# Interface edits in a minibinder against the ribonuclease P protein

The surface covered by the binder was a helix and the neighboring strands and loops of the ribonuclease P protein component from Pseudomonadota. Aromatic and aliphatic side chains formed its center, with polar and charged groups around the rim.

Target sequence: MNGVPDTQPRSRFPRHKRLLTASDYQRVFQQPQKSGGRALTVLARPSGWELARLGLAIPRKQIRRAVERNRVKRLIRESFRRHQDLLRGLDVVVIGRSELAKKNTQGVFECLENHWRRVSDRCRGRGTC

Starting minibinder, 93 residues: HQEEEEEEEELEIYLEIIAAVMLDQLREYAGEEERLRMVEEGIRMFREMAANYSRRGLRIARRFLRRFVREVGDLLDRRVFREFIEIIREIMQ

Computed backbone of the complex, before any changes:
């Protein structure tokens, strides 16, 4: 009953760090650098912007329970926040698969770090594309 | 066969994501003209994405278009909806 909101806005996921429009997502989907495994796929493309931006896609067909979808979304945002320098200048989409919900927190973070590095390396080598 | 099925699943996922984002934007709309423009843009996105895949990609895109049209139909008047159908026919040729 005590709905006192928002006294500690620490690691928020603000709008300027998100992909917001269908066009934002389509641009990444056209010719992305990809890194995927059994749990998730990371797509990335240089955007021309200074900041890294993230789009999340956790299909209900893959992870049916909302609690599990919200958990994995929170973990992905946390990892994205921790890797801003690595991902600088990229538009990134993370697509979750069913095995993602089965991983513990450490497993999710390790998986994402590997994928962040791989797509960043590929985009950096082709940064003028 | 297996490679083709994976490509079709990938396209379905991308189209589903695009449709969800567009439907979110449409729910916040106030103007009919802007709604029509967004719908027209979405149809073009569906076709362009399908063209990068197998020839069956247009079949998949058409299925998502029909679902998208149904959900948007409640947000558009009938006159705008008829223009929407004409645009679909031109784009999906």
């Amino acid at each position: 009953m005590n709905g006192v909101p928002d006294t500690q806005p620490r690691s928020r996921f603000p709008r300027h760090k998100r992909l917001l429009t269908a066009s934002d997502y389509q641009r990444v989907f056209q010719q992305p650098q990809k890194s995927g495994g059994r749990a998730l796929t990371v797509l990335a493309r240089p955007s021309g912007w200074e900041l890294a931006r993230l789009g999340l896609a956790i299909p209900r067909k893959q992870i049916r329970r909302a609690v599990e979808r919200n958990r994995v979304k929170r973990l992905i945002r946390e990892s994205f926040r921790r890797h801003q320098d690595l991902l600088r200048g990229l538009d990134v989409v993370v697509i979750g698969r069913s095995e993602l919900a089965k991983k513990n927190t450490q497993g999710v973070f390790e998986c994402l770090e590997n994928h962040w590095r791989r797509v960043s390396d590929r985009c950096r080598g082709r940064g003028t594309c | 066969h297996q490679e083709e099925e994976e490509e079709e699943e990938e396209l379905e996922i991308y189209l589903e994501i695009i449709a969800a984002v567009m439907l979110d934007q449409l729910r916040e709309y106030a103007g009919e003209e802007e709604r029509l423009r967004m719908v027209e843009e979405g149809i073009r996105m569906f076709r362009e994405m399908a063209a990068n895949y197998s020839r069956r990609g247009l079949r998949i895109a058409r299925r998502f278009l029909r679902r998208f049209v149904r959900e948007v139909g409640d947000l558009l008047d009938r006159r705008v909806f008829r223009e929407f159908i004409e645009i679909i026919r031109e784009i999906m040729q």

Every structure and binding outcome here was computed, not measured. Each variant was compared with the baseline, the best design up to that point. Residues belong to the binder unless marked as the target's.

## Helix 1 and the adjoining helix 2

The variant with Q25->E and L26->V underperformed the starting design in silico and was dropped. Near the end of helix 1, E25 kept the glutamine's contact with target T21 and added a hydrogen bond to the backbone of target A22. Position 26 had no stable target contact in either form, so the contacts did not explain the decline.

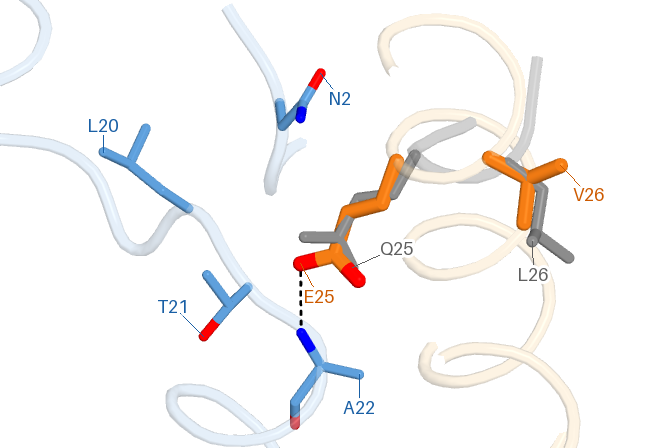
Q25->E and L26->V near target L20, T21 and A22, with old side chains gray, new ones orange and target residues blue. Throughout, dashed lines are the polar contacts of just the one model drawn; the text counts only contacts that most of the models share.

Together, I13->E, Y14->L and E16->Y were predicted to diminish binding sharply. In the baseline, I13 lay against target I95, Y14 covered target F29 and L43, and E16 grazed target K61. The variant could not be placed reliably and was discarded. Removing an aromatic ring from the hydrophobic patch may have contributed, although no edit was isolated.

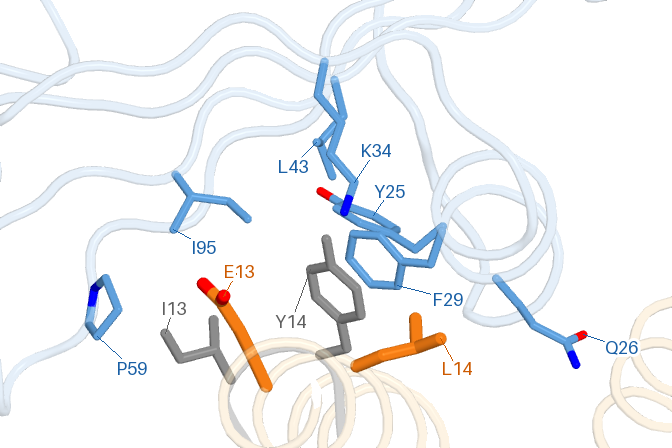
Y14->L and I13->E, overlaid on the baseline pose, near target F29, L43 and I95.

With E16->R, V21->L and M45->Q, predicted binding was much weaker, and the baseline stood. V21 had nestled among target T21, A22 and Y25, while M45 on helix 2 met target A22, S23 and Q26. No dependable pose emerged, leaving crowding by leucine and repulsion between R16 and target K61 as possibilities only.

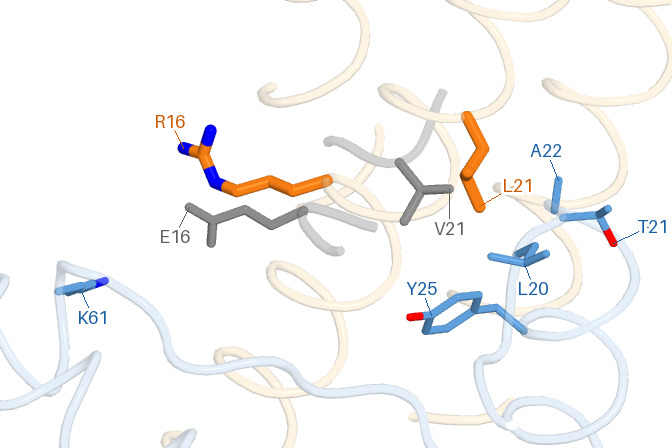
V21->L and E16->R beside target T21, A22, Y25 and K61.

The pair Q25->Y and E48->P was expected to hurt severely and was not kept. Q25 had touched target T21, and E48 had hydrogen-bonded to target Q26, but the new contacts were too uncertain to read. Proline lacks the backbone NH needed for helical hydrogen bonding and may have distorted helix 2.

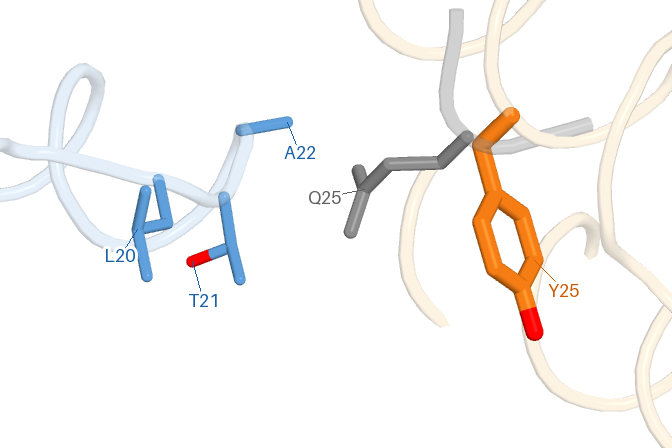
Q25->Y, overlaid on the baseline pose, near target L20, T21 and A22.

## The face against the target helix

The single edit M45->A was predicted to boost binding and entered the baseline. Alanine still met target A22 and Q26 but no longer reached target S23. Nearby, E41 gained hydrogen bonds to target T21 and S23, and E28 formed a salt bridge with target R15. I18 lost contact with target Y25, and E48 lost its bond to target Q26. The smaller side chain plausibly let helix 2 settle more comfortably against the target helix.

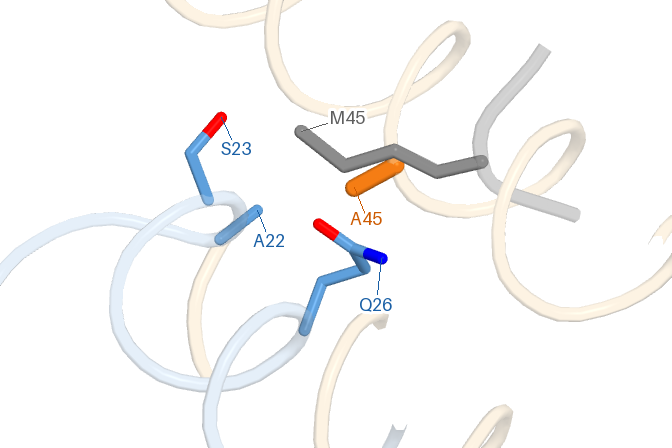
M45->A facing target A22, S23 and Q26.

Combining I17->M with M49->D made predicted binding far weaker, so neither was retained. In a shifted pose, M17 kept target Y25, F29 and A57 but exchanged target I95 for target G55 and V93. D49 hydrogen-bonded to target Q26 while giving up methionine's contact with target F29, and Y14 left target L43. New salt bridges at the rim apparently could not offset the disturbed hydrophobic center.

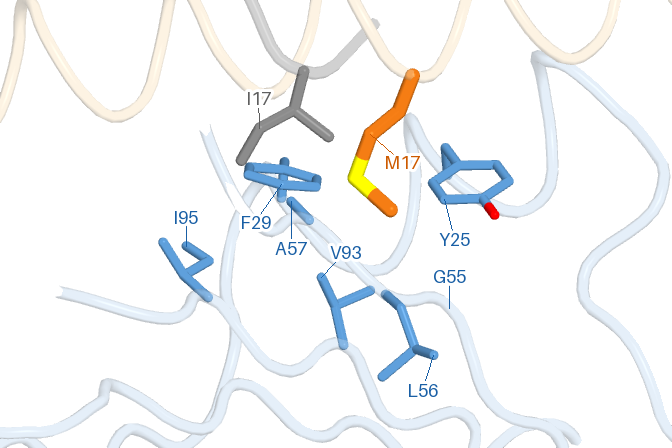
I17->M among target Y25, F29, G55, A57, V93 and I95.

A variant carrying I18->H and Q25->S greatly underperformed in silico and was set aside. I18 had rested against target A22, Q26 and F29, and Q25 against target T21. The variant's placement was unreliable, but a polar imidazole ring could have been a poor match for the largely nonpolar surroundings of position 18.

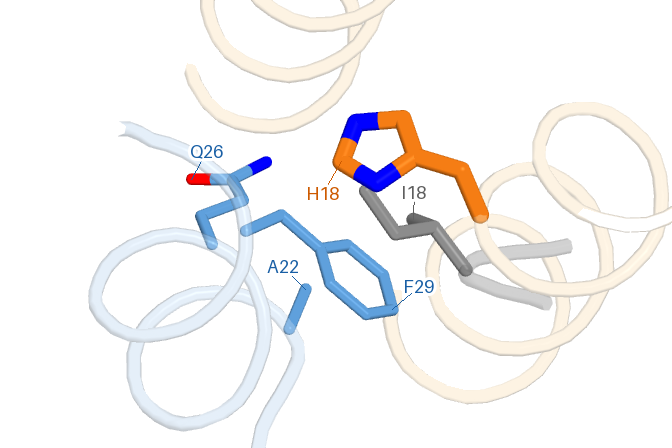
I18->H beside target A22, Q26 and F29.

The edits I17->E and E41->A were predicted to be very harmful and were dropped. I17 had sat among target Y25, F29, A57 and I95, while E41 bonded to target T21 and S23. No trustworthy pose remained. Burying a carboxylate in the hydrophobic center was a likely cost, perhaps compounded by alanine's inability to replace those hydrogen bonds.

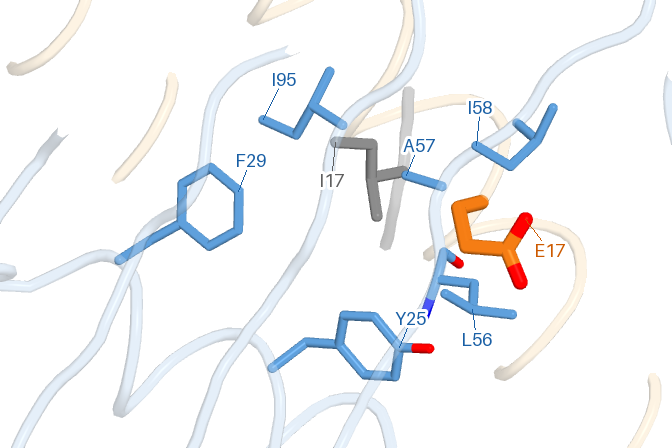
I17->E among target Y25, F29, A57 and I95.

On helix 2, E48->R with M49->L outperformed the baseline in silico, and both were carried forward. Whereas E48 had only brushed target Q26, the longer arginine hydrogen-bonded to target S23 and Q26, and its backbone bonded to target Q30. L49 released target Q26 but stayed against target F29. N52 also gained hydrogen bonds to target Q30, and Y14 reached target I95. The pair seemed to extend the polar network while keeping the aromatic ring covered.

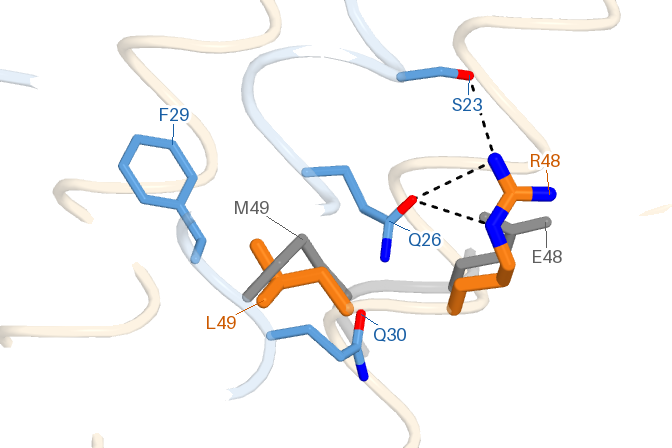
E48->R and M49->L alongside target S23, Q26, F29 and Q30.

## The polar rim and hydrophobic center

On its own, Q25->E was predicted to be harmless, with no clear gain, and the baseline was unchanged. Glutamate leaned on target T21 as glutamine had, although Y14 lost touch with target I95. This suggested that L26->V had contributed to the earlier decline, albeit in a different baseline.

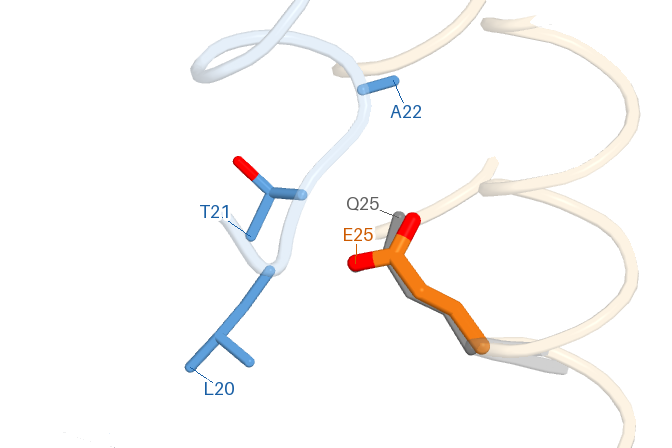
Q25->E next to target L20, T21 and A22.

Introducing I18->T and N52->F weakened predicted binding, and neither was adopted. Threonine retained target A22 but lost target Q26 and F29. F52 lay against target Q30 and Q31 without asparagine's hydrogen bonds, and the bond from the R48 backbone to target Q30 also disappeared. Either thinner central packing or the depleted polar network could have been responsible.

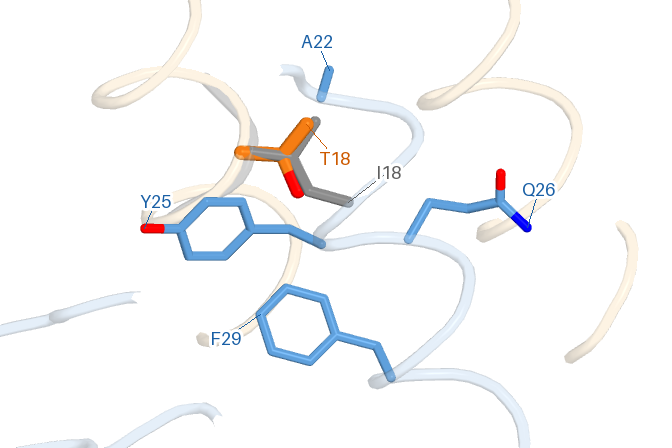
I18->T near target A22, Y25, Q26 and F29.

The combination of Y14->W and N52->R was expected to hurt greatly and was discarded. The binder took a different pose, with W14 against target Y25, Q26 and F29, away from the target strand residues L43 and I95. R52 made no lasting contact in place of asparagine's bonds to target Q30. The larger indole may not have fitted the space that tyrosine occupied.

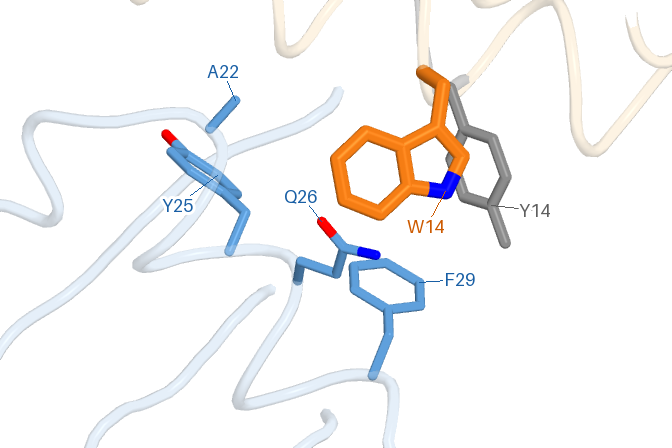
Y14->W near target Y25, Q26 and F29, with the baseline binder overlaid on the variant's pose.

The edits I13->E, L23->I and Y29->A were predicted to be helpful, and all joined the baseline. E13 preserved the contact with target I95 and added a salt bridge to target R97, while Y14 lost target I95. Positions 23 and 29 had no persistent target contacts before or after. Glutamate's methylenes and charged tip plausibly suited this boundary between nonpolar and basic surface, though the gain could not be assigned to it alone.

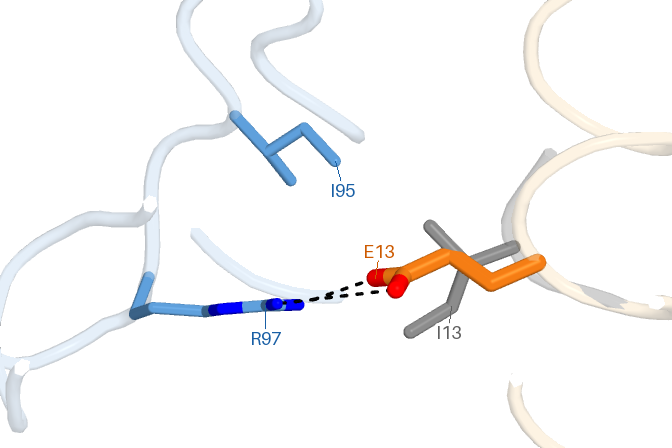
I13->E beside target I95 and R97.

With I18->F alone, predicted binding was far weaker, so isoleucine stayed. Phenylalanine touched target A22 and F29 but not target Q26. Along helix 1, E10 lost its salt bridge to target K34, E13 left target I95, and I17 left target Y25. R27 also approached the like-charged target R60. The bulky ring probably disturbed the seating of the helix.

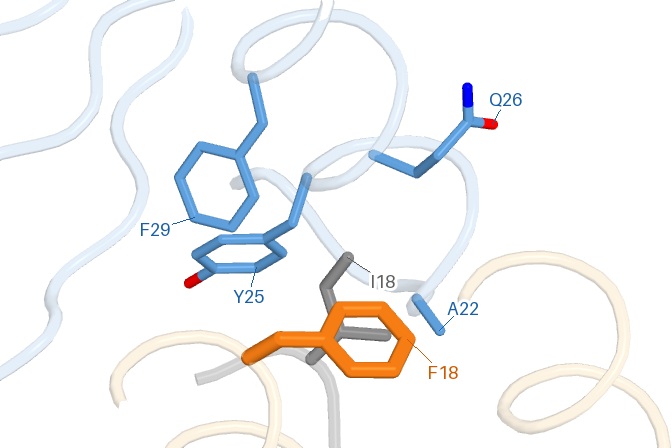
I18->F facing target A22, Y25, Q26 and F29.

Pairing G31->S with N52->R left predicted binding about the same, and the baseline was retained. Loop position 31 engaged the target in neither form. Like asparagine, R52 rested on target Q30, and it hydrogen-bonded to the backbone of target F29 and Q30. This tolerance made Y14->W the likelier cause of the earlier large loss involving N52->R.

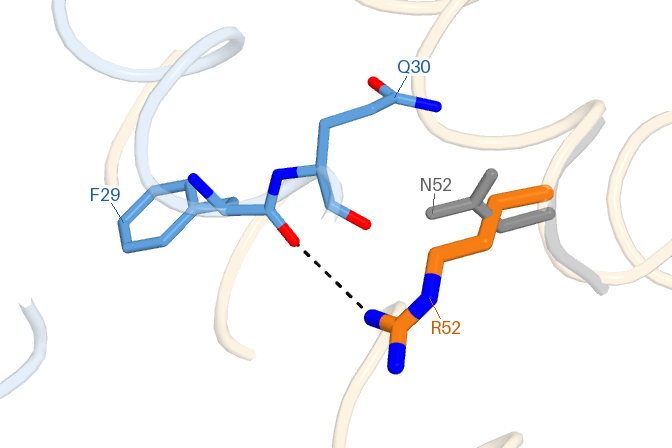
N52->R beside target F29 and Q30.

The variant bearing I17->L and G42->D underperformed in silico and was not carried forward. Leucine kept target F29, A57 and I95 but lost target Y25, and E13 slipped off target I95. D42 pressed on target A22, which glycine had scarcely reached, while E41 lost its hold on target S23. Altered branching at position 17 or added bulk and charge at position 42 may have been the cost.

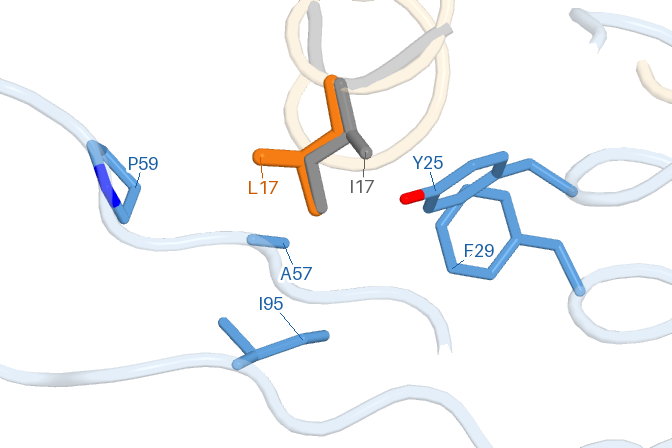
I17->L among target Y25, F29, A57 and I95.

Taken together, M22->A, Q25->E and A61->G were predicted to diminish binding greatly and were rejected. The contacts offered no explanation: binder position 22 still skimmed target A22, position 25 kept target T21 and the backbone of target A22, and position 61 on helix 3 made no stable target contact. A shortened side chain and a helical glycine might have loosened the binder's own fold.

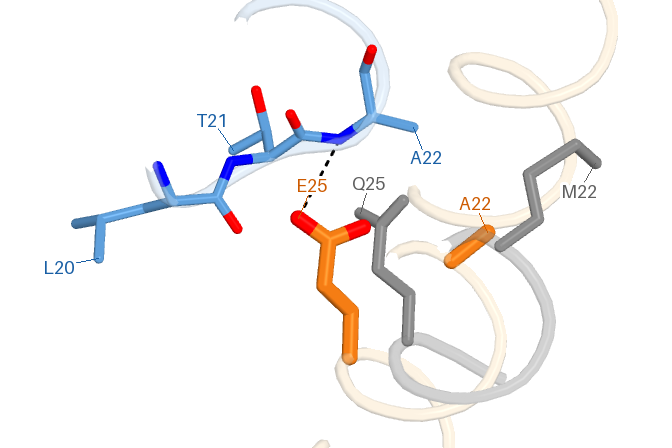
Q25->E and M22->A near target L20, T21 and A22.

## The whole interface

The best design carried I13->E, L23->I, Y29->A, M45->A, E48->R and M49->L. It far outperformed the starting design in silico, and its interface was modelled with confidence.

Final sequence: HQEEEEEEEELEEYLEIIAAVMIDQLREAAGEEERLRMVEEGIRAFRRLAANYSRRGLRIARRFLRRFVREVGDLLDRRVFREFIEIIREIMQ

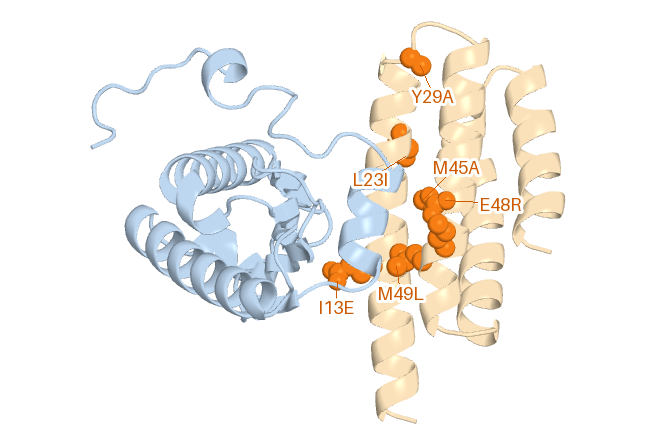
The final complex, with the target pale blue, the binder pale orange and side chains that differ from the start as orange spheres.

The predictions favored a closely fitted hydrophobic stripe on helix 1: Y14 over target F29 and L43, I17 among target Y25, F29, A57 and I95, and the branched I18 and V21 against the target helix. On helix 2, they favored a small residue at position 45, a nonpolar L49 on target F29, and hydrogen-bonding side chains at positions 41, 48 and 52 along target S23, Q26 and Q30. At the rim, acidic E10, E13 and E16 complemented target K34, R97 and K61, respectively. Position 25 accepted glutamine or glutamate, and position 52 asparagine or arginine.

The clearest edit to avoid was a bulky aromatic at position 18. Evidence from combined edits also weighed against polar residues at positions 17, 18 and 49, reshaped side chains at positions 14, 17 and 21, and new prolines or glycines within the helices.